The target is a gamma-glutamylcyclotransferase AIG2-like domain-containing protein from Candidatus Pelagibacteraceae. Its site is built mostly from helices and loops, and mixes aromatic and aliphatic side chains with glutamates and lysines.

Target sequence: MIKALFVYGSLQPGAENEKYLKHIKGSWKEGYVLGNLVTEGWGSKIGFPVIRLNNKGDQIKGWLLESDELDRNWKMLDEFEGEEYKRSVTDIYLKDGSKQLAYIYELNE

Starting minibinder, 69 residues: RLSKEARAERSERGLRAVARALEELRSEGIPISPATVLRSSRDLKERVERGEELSEEDLEAFRAALRAR

In silico complex, binder last:
Amino acid sequence: MIKALFVYGSLQPGAENEKYLKHIKGSWKEGYVLGNLVTEGWGSKIGFPVIRLNNKGDQIKGWLLESDELDRNWKMLDEFEGEEYKRSVTDIYLKDGSKQLAYIYELNE
Amino acid sequence: RLSKEARAERSERGLRAVARALEELRSEGIPISPATVLRSSRDLKERVERGEELSEEDLEAFRAALRAR
């Protein structure tokens, strides 16, 4: 059972939408995911970065939230991101050299 | 009469104008989800991609629609 979410855009600590995650009790760790930020898309250019996951892509920095409370929040988060994103699972690489499976919102193609 | 380079420049200006309009709302502390913005900007996106210049009235209507949410 995966109880982790990786965020790399407006939901990050210190970013403009962090408040949507502040009520979720958990631990935060810096890390990265492998992929490429979409640079040609409307959302990206107006301020909503989106990743296309790619094991041979760039290291995209972000934050891992681990929480038992995510299960009751997935519906709200899916609605927040909308139909342009899909929730997927991928490896997240942490500063200590370990890796962990987590959910992530990626480009919905 | 406009060259392809001139149309591309107009599209880039329009895109930056929409991004600035969103930045103004963010500076006011208005929470703006990706789903809401992308849905509300669909018509502006098409116009910008055609190289259409956006007026200040267009941008104000966009901001007003987002504030009403």
């Amino acid at each position: 059972m995966i109880k982790a979410l990786f965020v790399y855009g407006s939901l990050q600590p210190g970013a403009e939408n962090e408040k949507y995650l502040k009520h979720i009790k958990g631990s935060w760790k810096e890390g990265y995911v492998l992929g490429n930020l979409v640079t040609e898309g409307w959302g990206s250019k107006i301020g909503f970065p989106v990743i296309r996951l790619n094991n041979k892509g760039d290291q995209i920095k972000g934050w891992l939230l681990e929480s038992d409370e995510l299960d009751r929040n997935w519906k709200m988060l899916d609605e927040f991101e909308g139909e342009e994103y899909k929730r997927s699972v991928t490896d997240i690489y942490l500063k200590d050299g370990s890796k962990q499976l987590a959910y992530i919102y990626e480009l919905n193609e | 009469r406009l060259s392809k380079e001139a149309r591309a420049e107009r599209s880039e200006r329009g895109l930056r104008a929409v991004a600035r309009a969103l930045e103004e709302l963010r500076s006011e502390g208005i929470p703006i989800s990706p789903a809401t913005v992308l849905r509300s900007s669909r018509d502006l996106k098409e116009r910008v991609e055609r190289g259409e210049e956006l007026s200040e009235e267009d941008l104000e209507a966009f901001r007003a629609a987002l504030r009403a949410r």

The binder's first helix lies against target Trp42, Lys45 and Ile46 and reaches Glu16. The following loop passes target Asn17, Lys19 and Phe80, and the second helix meets Phe80, Phe48, Glu84 and Trp42. Every structure and binding outcome here is computed rather than measured. Each step applies swaps to the working design, the best so far, and every swap is in the binder.

## Step 1: position 34

The swap p.Pro34Ala replaces a second-helix proline that rests on target Phe48 and Phe80. The variant's affinity is estimated to be lower than that of the starting design, so proline stays. No reliable pose emerges, but the ring may supply a fit or rigidity that alanine lacks.

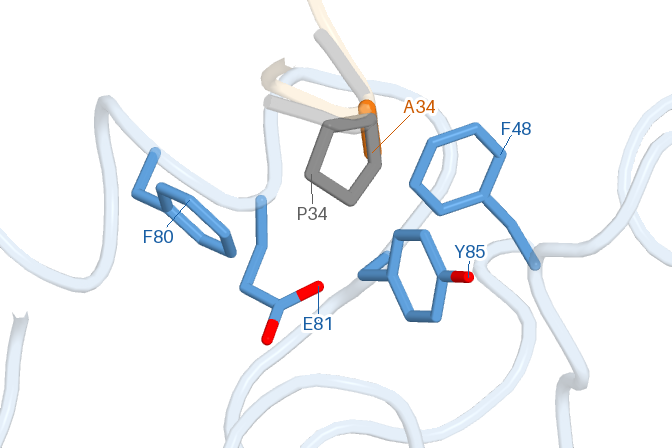
The p.Pro34Ala variant laid onto the earlier pose, with the old side chain gray, the new one orange, and target Phe48, Phe80, Glu81 and Tyr85 blue. Here and below, any dashes link polar atoms that lie close in one sampled model; the text counts only contacts that most of the models share.

## Step 2: positions 31, 34 and 38

Here p.Pro31Glu, p.Pro34Arg and p.Leu38Glu come together. Loop residue Pro31 touches target Lys19, Pro34 the phenylalanines, and second-helix Leu38 target Glu84. The set likely makes a far looser binder in the prediction and is dropped. The binder cannot be placed with confidence. Charge among aromatic rings, or glutamate beside target Glu84, could be responsible.

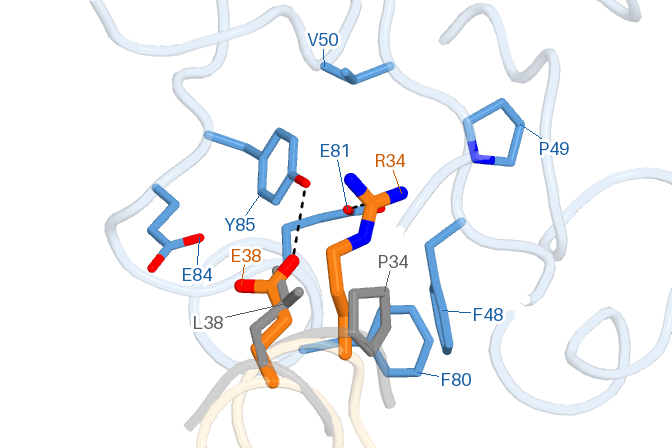
The swaps p.Pro34Arg and p.Leu38Glu with target Phe48, Phe80, Glu84 and Tyr85.

## Step 3: positions 12, 15 and 35

This step combines p.Glu12Asp and p.Leu15Phe in the first helix with p.Ala35Val in the second. Glu12 has no lasting contact, Leu15 leans on target Trp42 and Lys45, and Ala35 shares a backbone hydrogen bond with target Phe80. As modelled, the swaps greatly weaken binding and are discarded. Without a dependable pose, crowding at 15 or 35 is only a guess.

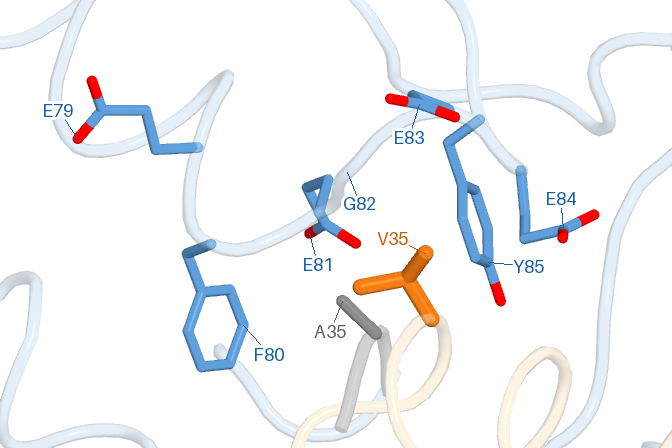
The swap p.Ala35Val beside the target stretch from Glu79 to Tyr85.

## Step 4: positions 34, 35 and 45

The second helix takes p.Pro34Arg, p.Ala35Glu and p.Lys45Leu. Pro34 and Ala35 both meet target Phe80, while binder Lys45 lies against target Trp42. The combination is a predicted loss for binding and is not kept. There is no trustworthy pose to explain it, though removing Pro34 is unfavorable even alone.

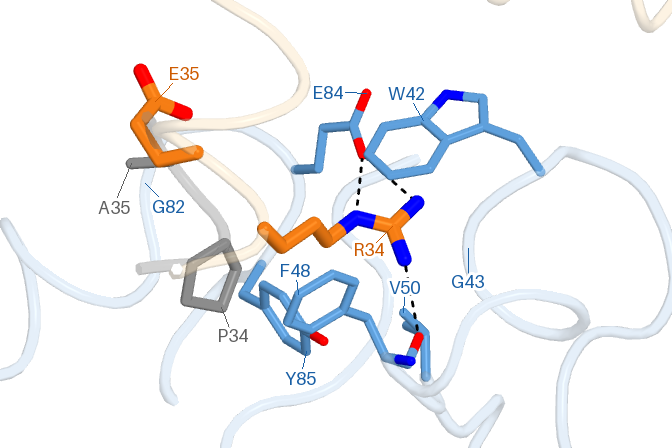
The swaps p.Pro34Arg and p.Ala35Glu with target Trp42, Phe48, Glu84 and Tyr85.

## Step 5: positions 5, 15 and 26

The first helix takes p.Glu5Ala, p.Leu15Val and p.Arg26Lys. Glu5 makes no consistent contact, Leu15 touches target Trp42 and Lys45, and Arg26 forms a salt bridge with target Glu16. Affinity is estimated to be higher, and this becomes the working design. Val15 and Lys26 preserve those contacts, and Lys26 adds a hydrogen bond to the backbone of target Gly47. That bond may help, but it does not persist in later models, and no single swap can be credited.

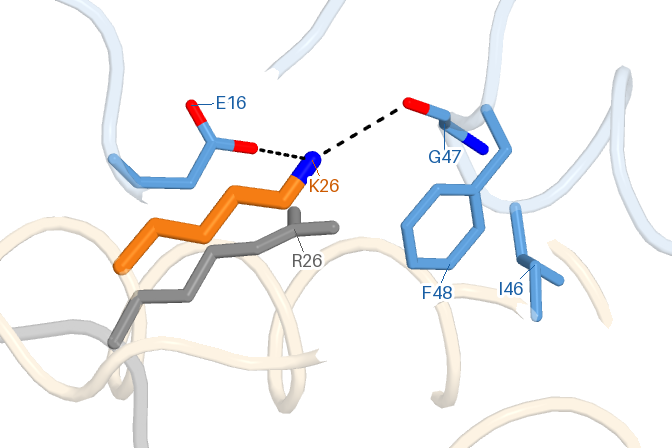
The swap p.Arg26Lys with target Glu16, Ile46, Gly47 and Phe48.

## Step 6: position 37

The swap p.Val37Ala trims a second-helix side chain lying against target Phe48. It likely makes a tighter binder, by the computation, and is carried forward. Alanine still touches the ring, so a methyl group seems sufficient and may let the helix settle more comfortably than branched valine does.

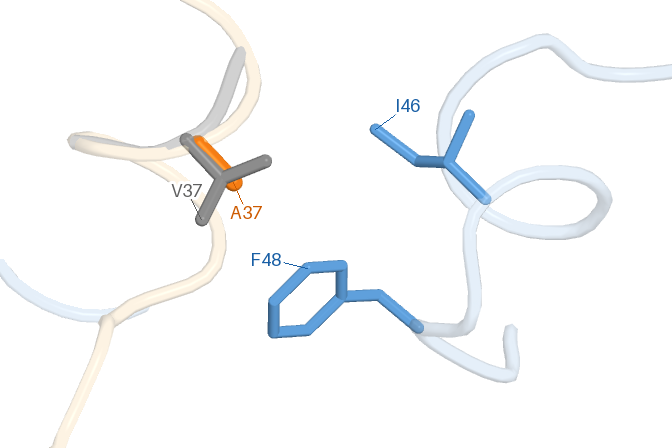
The swap p.Val37Ala beside target Ile46 and Phe48.

## Step 7: position 19

In the first helix, p.Ala19Leu enlarges a residue touching target Ile46. The swap is predicted to leave binding about as it is, so alanine stays. Leucine meets the same isoleucine and finds no new partner, which suggests there is room here but little reward for hydrophobic bulk.

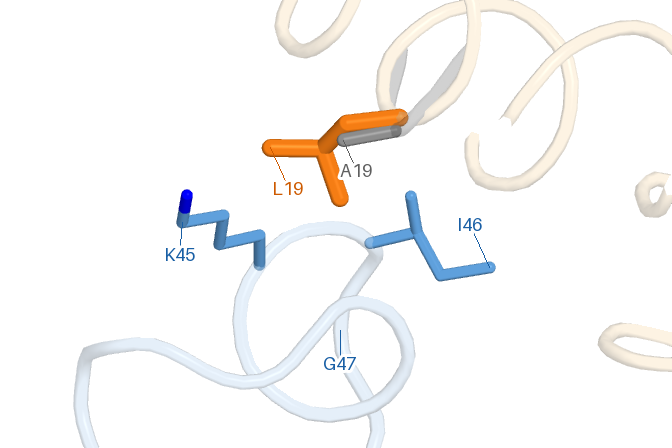
The swap p.Ala19Leu with target Lys45, Ile46 and Gly47.

## Step 8: position 34

With p.Pro34Phe, an aromatic ring replaces the proline, which now sits among target Phe48, Phe80, Glu81 and Tyr85. This is a large computed loss for binding, and proline remains. Phenylalanine keeps target Phe48 and Tyr85 but trades Phe80 and Glu81 for Val50 and Glu84, while binder Ala35 loses its backbone bond to Phe80. The larger ring probably pushes this end of the helix out of place.

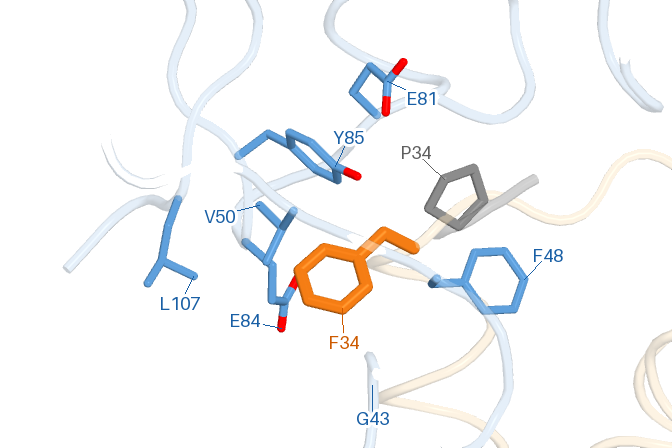
The swap p.Pro34Phe among target Phe48, Val50, Glu84 and Tyr85.

## Step 9: positions 22 and 33

Next come p.Leu22Trp and p.Ser33Phe. First-helix Leu22 contacts target Ile46, and loop residue Ser33 contacts target Phe80. The variant's affinity is estimated to be far lower than the working design's, and it is set aside. No convincing pose is found; either ring might be too large for its place.

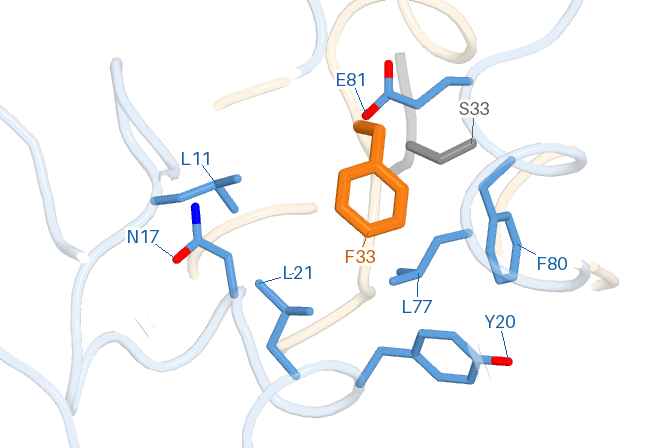
The swap p.Ser33Phe with target Asn17, Tyr20, Phe80 and Glu81.

## Step 10: positions 31 and 45

The swaps p.Pro31Asn and p.Lys45Ile change the residues resting on target Lys19 and Trp42, respectively. The pair is expected to make a much looser binder and is dropped. The pose is uncertain, so a more mobile loop and a poorer fit against the tryptophan both remain possible.

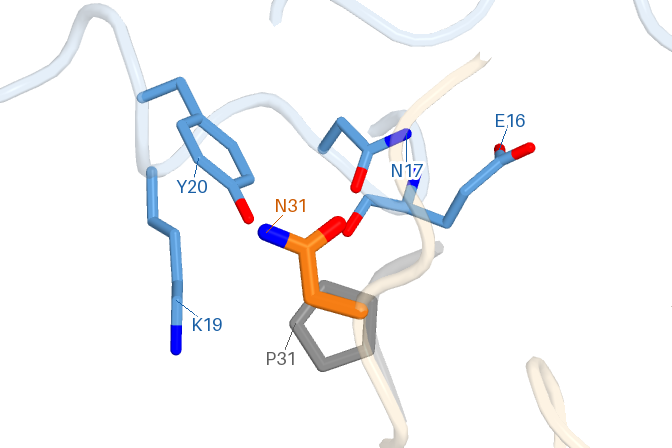
The p.Pro31Asn variant laid onto the earlier pose, with target Glu16, Asn17, Lys19 and Tyr20.

## Step 11: positions 31 and 35

Here p.Pro31Ile accompanies p.Ala35Gly. The proline touches target Lys19, and the alanine's backbone bonds to target Phe80. In the model, these swaps sharply weaken binding, and neither is kept. The binder shifts: Ile31 meets target Asn17, and Gly35 only grazes Glu81 and Tyr85. New packing on target Phe48 and Tyr85 comes with loss of the Glu16 salt bridge, the Asn17 hydrogen bond and Pro34's contact with Phe80. Added flexibility around the loop is a plausible cause.

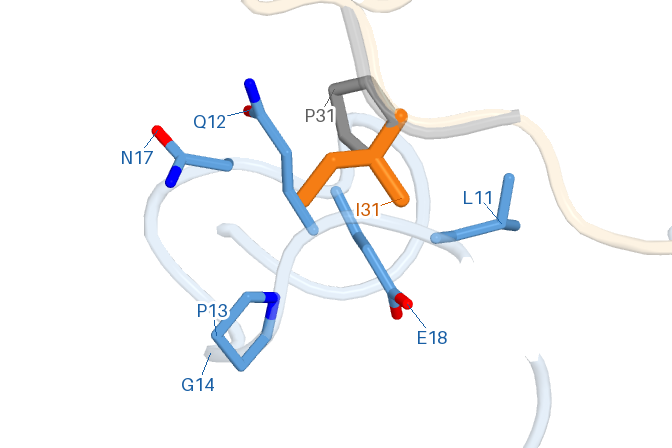
The swap p.Pro31Ile, with the old binder laid onto the new pose, near target Leu11, Asn17 and Glu18.

## Step 12: position 26

The swap p.Lys26Glu reverses the charge of the residue paired with target Glu16. It is a large predicted loss for binding, so lysine stays. The pose moves, Glu26 lands on target Phe48, and the binder loses its Ile32 backbone bond to Asn17 and the packing of Ser33 and Pro34 on Phe80. Replacing attraction with repulsion probably releases an anchor that positions the whole loop.

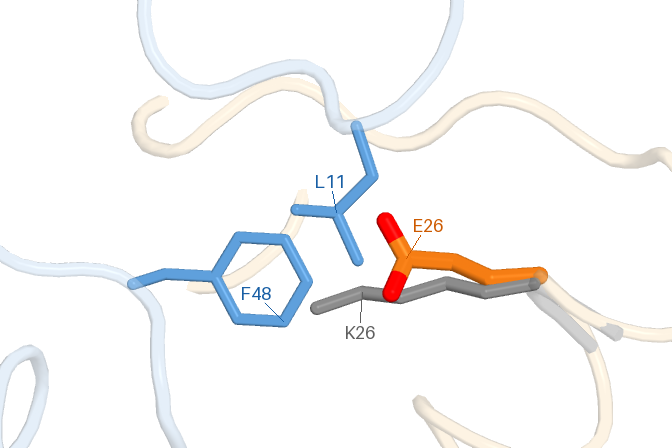
The swap p.Lys26Glu, with the old binder laid onto the new pose, near target Leu11 and Phe48.

## Step 13: positions 26, 31 and 34

This step joins p.Lys26Trp, p.Pro31Glu and p.Pro34Tyr, whose old residues meet target Glu16, Lys19 and the aromatic cluster, respectively. Affinity is estimated to be far lower, and the working design stands. No pose is reliable, but the result agrees with the earlier single swaps that remove the positive charge at 26 or enlarge 34.

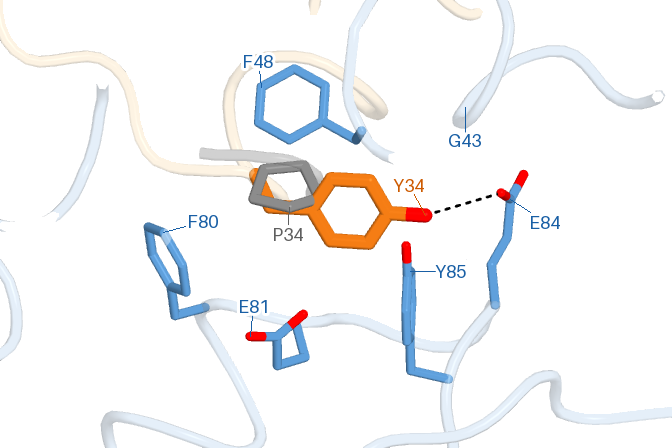
The swap p.Pro34Tyr among target Phe48, Phe80, Glu81 and Tyr85.

## Step 14: positions 35 and 38

The second helix takes p.Ala35Asn and p.Leu38Ile. Ala35 bonds to the backbone of target Phe80, and Leu38 touches target Glu84. Together they likely make a tighter binder in the prediction, and both are adopted. Asn35 keeps the backbone bond, adds a hydrogen bond to the backbone of target Glu79 and touches Gly82, while Ile38 reaches Gly43 as well as Glu84. These additions may outweigh Val15 leaving target Trp42 and Pro34 leaving Glu81.

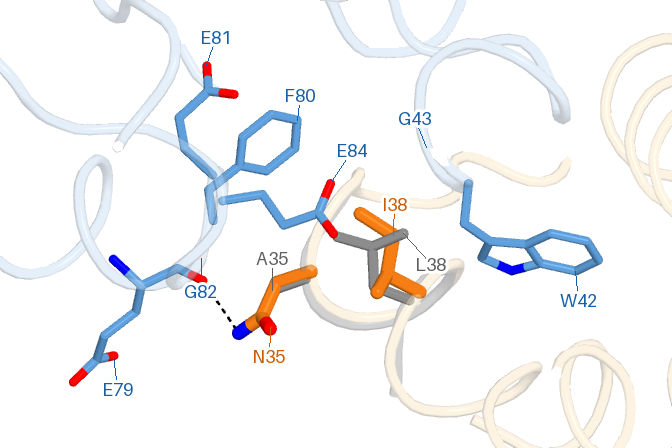
The swaps p.Ala35Asn and p.Leu38Ile with target Gly43, Glu79, Phe80, Gly82 and Glu84.

## Step 15: positions 19, 31 and 69

The swaps are p.Ala19Arg, p.Pro31Ala and p.Arg69Gln. Ala19 touches target Ile46, Pro31 touches target Lys19, and terminal Arg69 has no regular partner. As computed, the set strengthens binding and enters the working design. Arg19 keeps Ile46 and hydrogen-bonds to the backbone of target Lys45, Ala31 keeps Lys19, and Gln69 remains free. Arginine's polar tip offers something leucine cannot, a possible explanation that this step does not isolate.

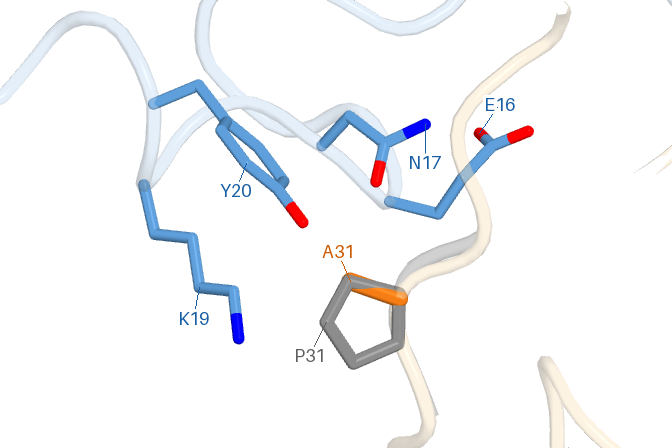
The swap p.Pro31Ala with target Glu16, Asn17, Lys19 and Tyr20.

## Step 16: position 37

The swap p.Ala37Val restores valine where alanine meets target Phe48. It is a modelled loss for binding, so alanine stays. Valine still touches the ring, but Pro34 loses target Tyr85 and Ile38 loses a contact it has by now with target Trp42. As in step 6, the extra bulk seems to hinder the helix from seating.

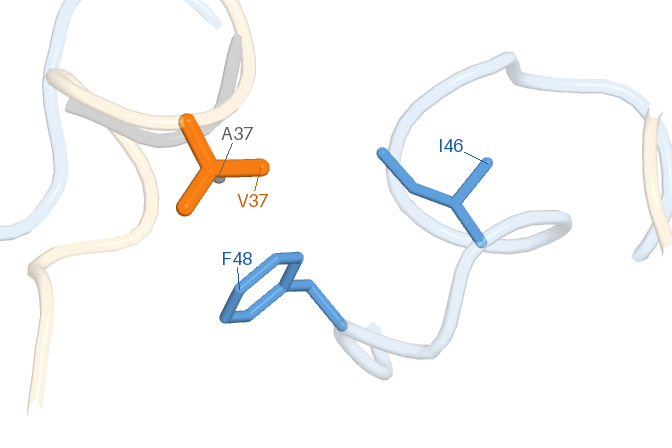
The swap p.Ala37Val beside target Ile46 and Phe48.

## Step 17: position 35

With p.Asn35Met, a nonpolar chain replaces the residue that bonds to the backbones of target Glu79 and Phe80 and touches Gly82. Affinity is estimated to be far lower, and asparagine is retained. Methionine keeps the Phe80 and Gly82 contacts but lacks the Glu79 bond, which points to the side-chain amide as an important contributor.

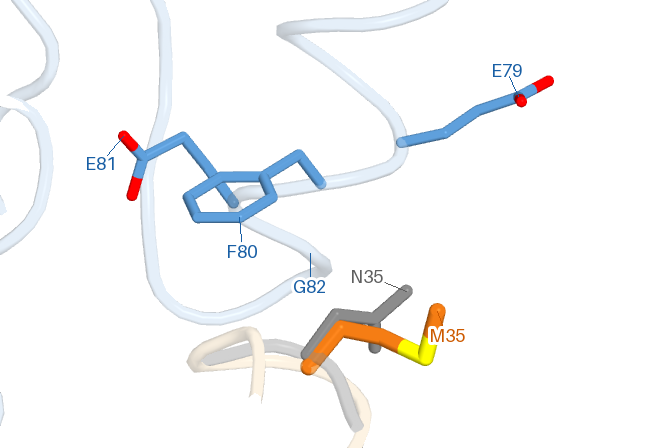
The swap p.Asn35Met with target Glu79, Phe80, Glu81 and Gly82.

## Step 18: positions 22, 37 and 48

Here p.Leu22Met, p.Ala37Ser and p.Val48Ile alter helical residues lying on target Ile46, Phe48 and Trp42, respectively. They are predicted to make a far looser binder and are discarded. Met22 adds target Phe48, Ser37 keeps it, and Ala31 gains Tyr20, but binder Ile48 only brushes Trp42. Poorer packing there, or a hydroxyl against the phenylalanine, may be the cost.

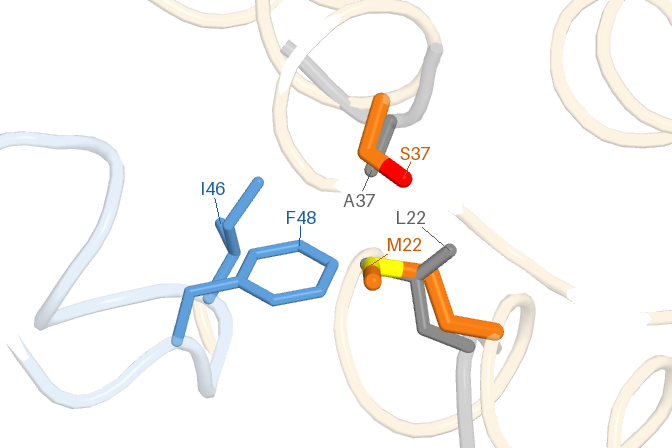
The swaps p.Leu22Met and p.Ala37Ser beside target Ile46 and Phe48.

## Step 19: positions 33 and 34

The swaps p.Ser33Tyr and p.Pro34Val change neighbors that both touch target Phe80, with the proline also meeting Phe48 and Tyr85. In the prediction they greatly weaken binding, and neither is kept. Tyr33 holds target Phe80 but Val34 does not, and although Leu22 gains Phe48, Ile38 loses Trp42. The junction of loop and helix probably fits less well.

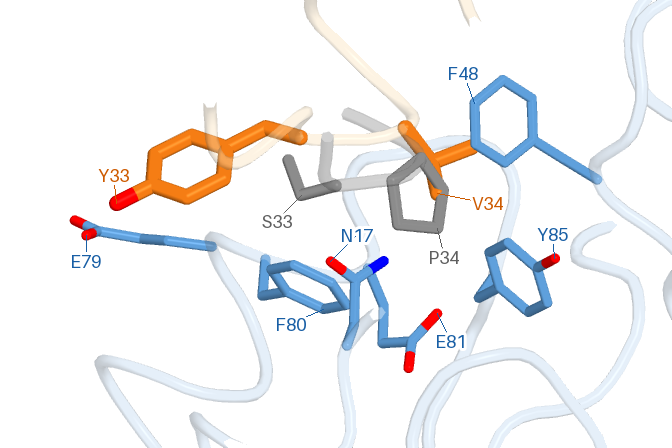
The swaps p.Pro34Val and p.Ser33Tyr with target Asn17, Phe48, Phe80 and Tyr85.

## The resulting design

The best design is the one from step 15, with a confidently modelled interface and predicted binding far better than the start's. It carries p.Glu5Ala, p.Leu15Val, p.Ala19Arg, p.Arg26Lys, p.Pro31Ala, p.Ala35Asn, p.Val37Ala, p.Leu38Ile and p.Arg69Gln.

Final sequence: RLSKAARAERSERGVRAVRRALEELKSEGIAISPNTAIRSSRDLKERVERGEELSEEDLEAFRAALRAQ

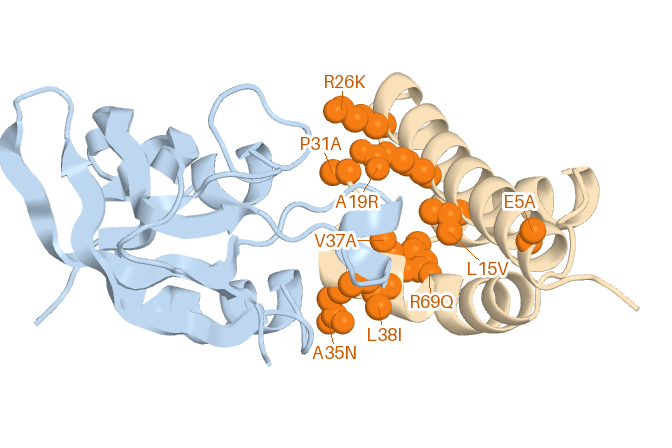
The whole final complex, with the target pale blue, the binder pale orange and side chains that differ from the start as orange spheres.

The predictions favor compact side chains against this target's aromatic cluster, with polar anchors on either side. Single swaps give the clearest support to binder proline at 34 against target Phe48, Phe80 and Tyr85, alanine at 37 against Phe48, asparagine at 35 bonding to the Glu79 backbone, and a positive charge at 26 facing Glu16.

The remaining preferences are less certain, resting on combined swaps or on contacts alone. In the favored model, binder Val18, Leu22, Ile38, Lys45 and Val48 cover the hydrophobic patch of target Trp42 and Ile46. Binder Ser41 hydrogen-bonds to that tryptophan, Arg19 to the backbone of target Lys45, and the Ile32 backbone to target Asn17, with small residues at 31 and 33 flanking it.

The predictions disfavor replacing binder Pro34, or placing glutamate at 26, methionine at 35 or valine at 37. They also argue for caution with large aromatic side chains: although the site is rich in rings, every variant that adds one is expected to bind far more weakly.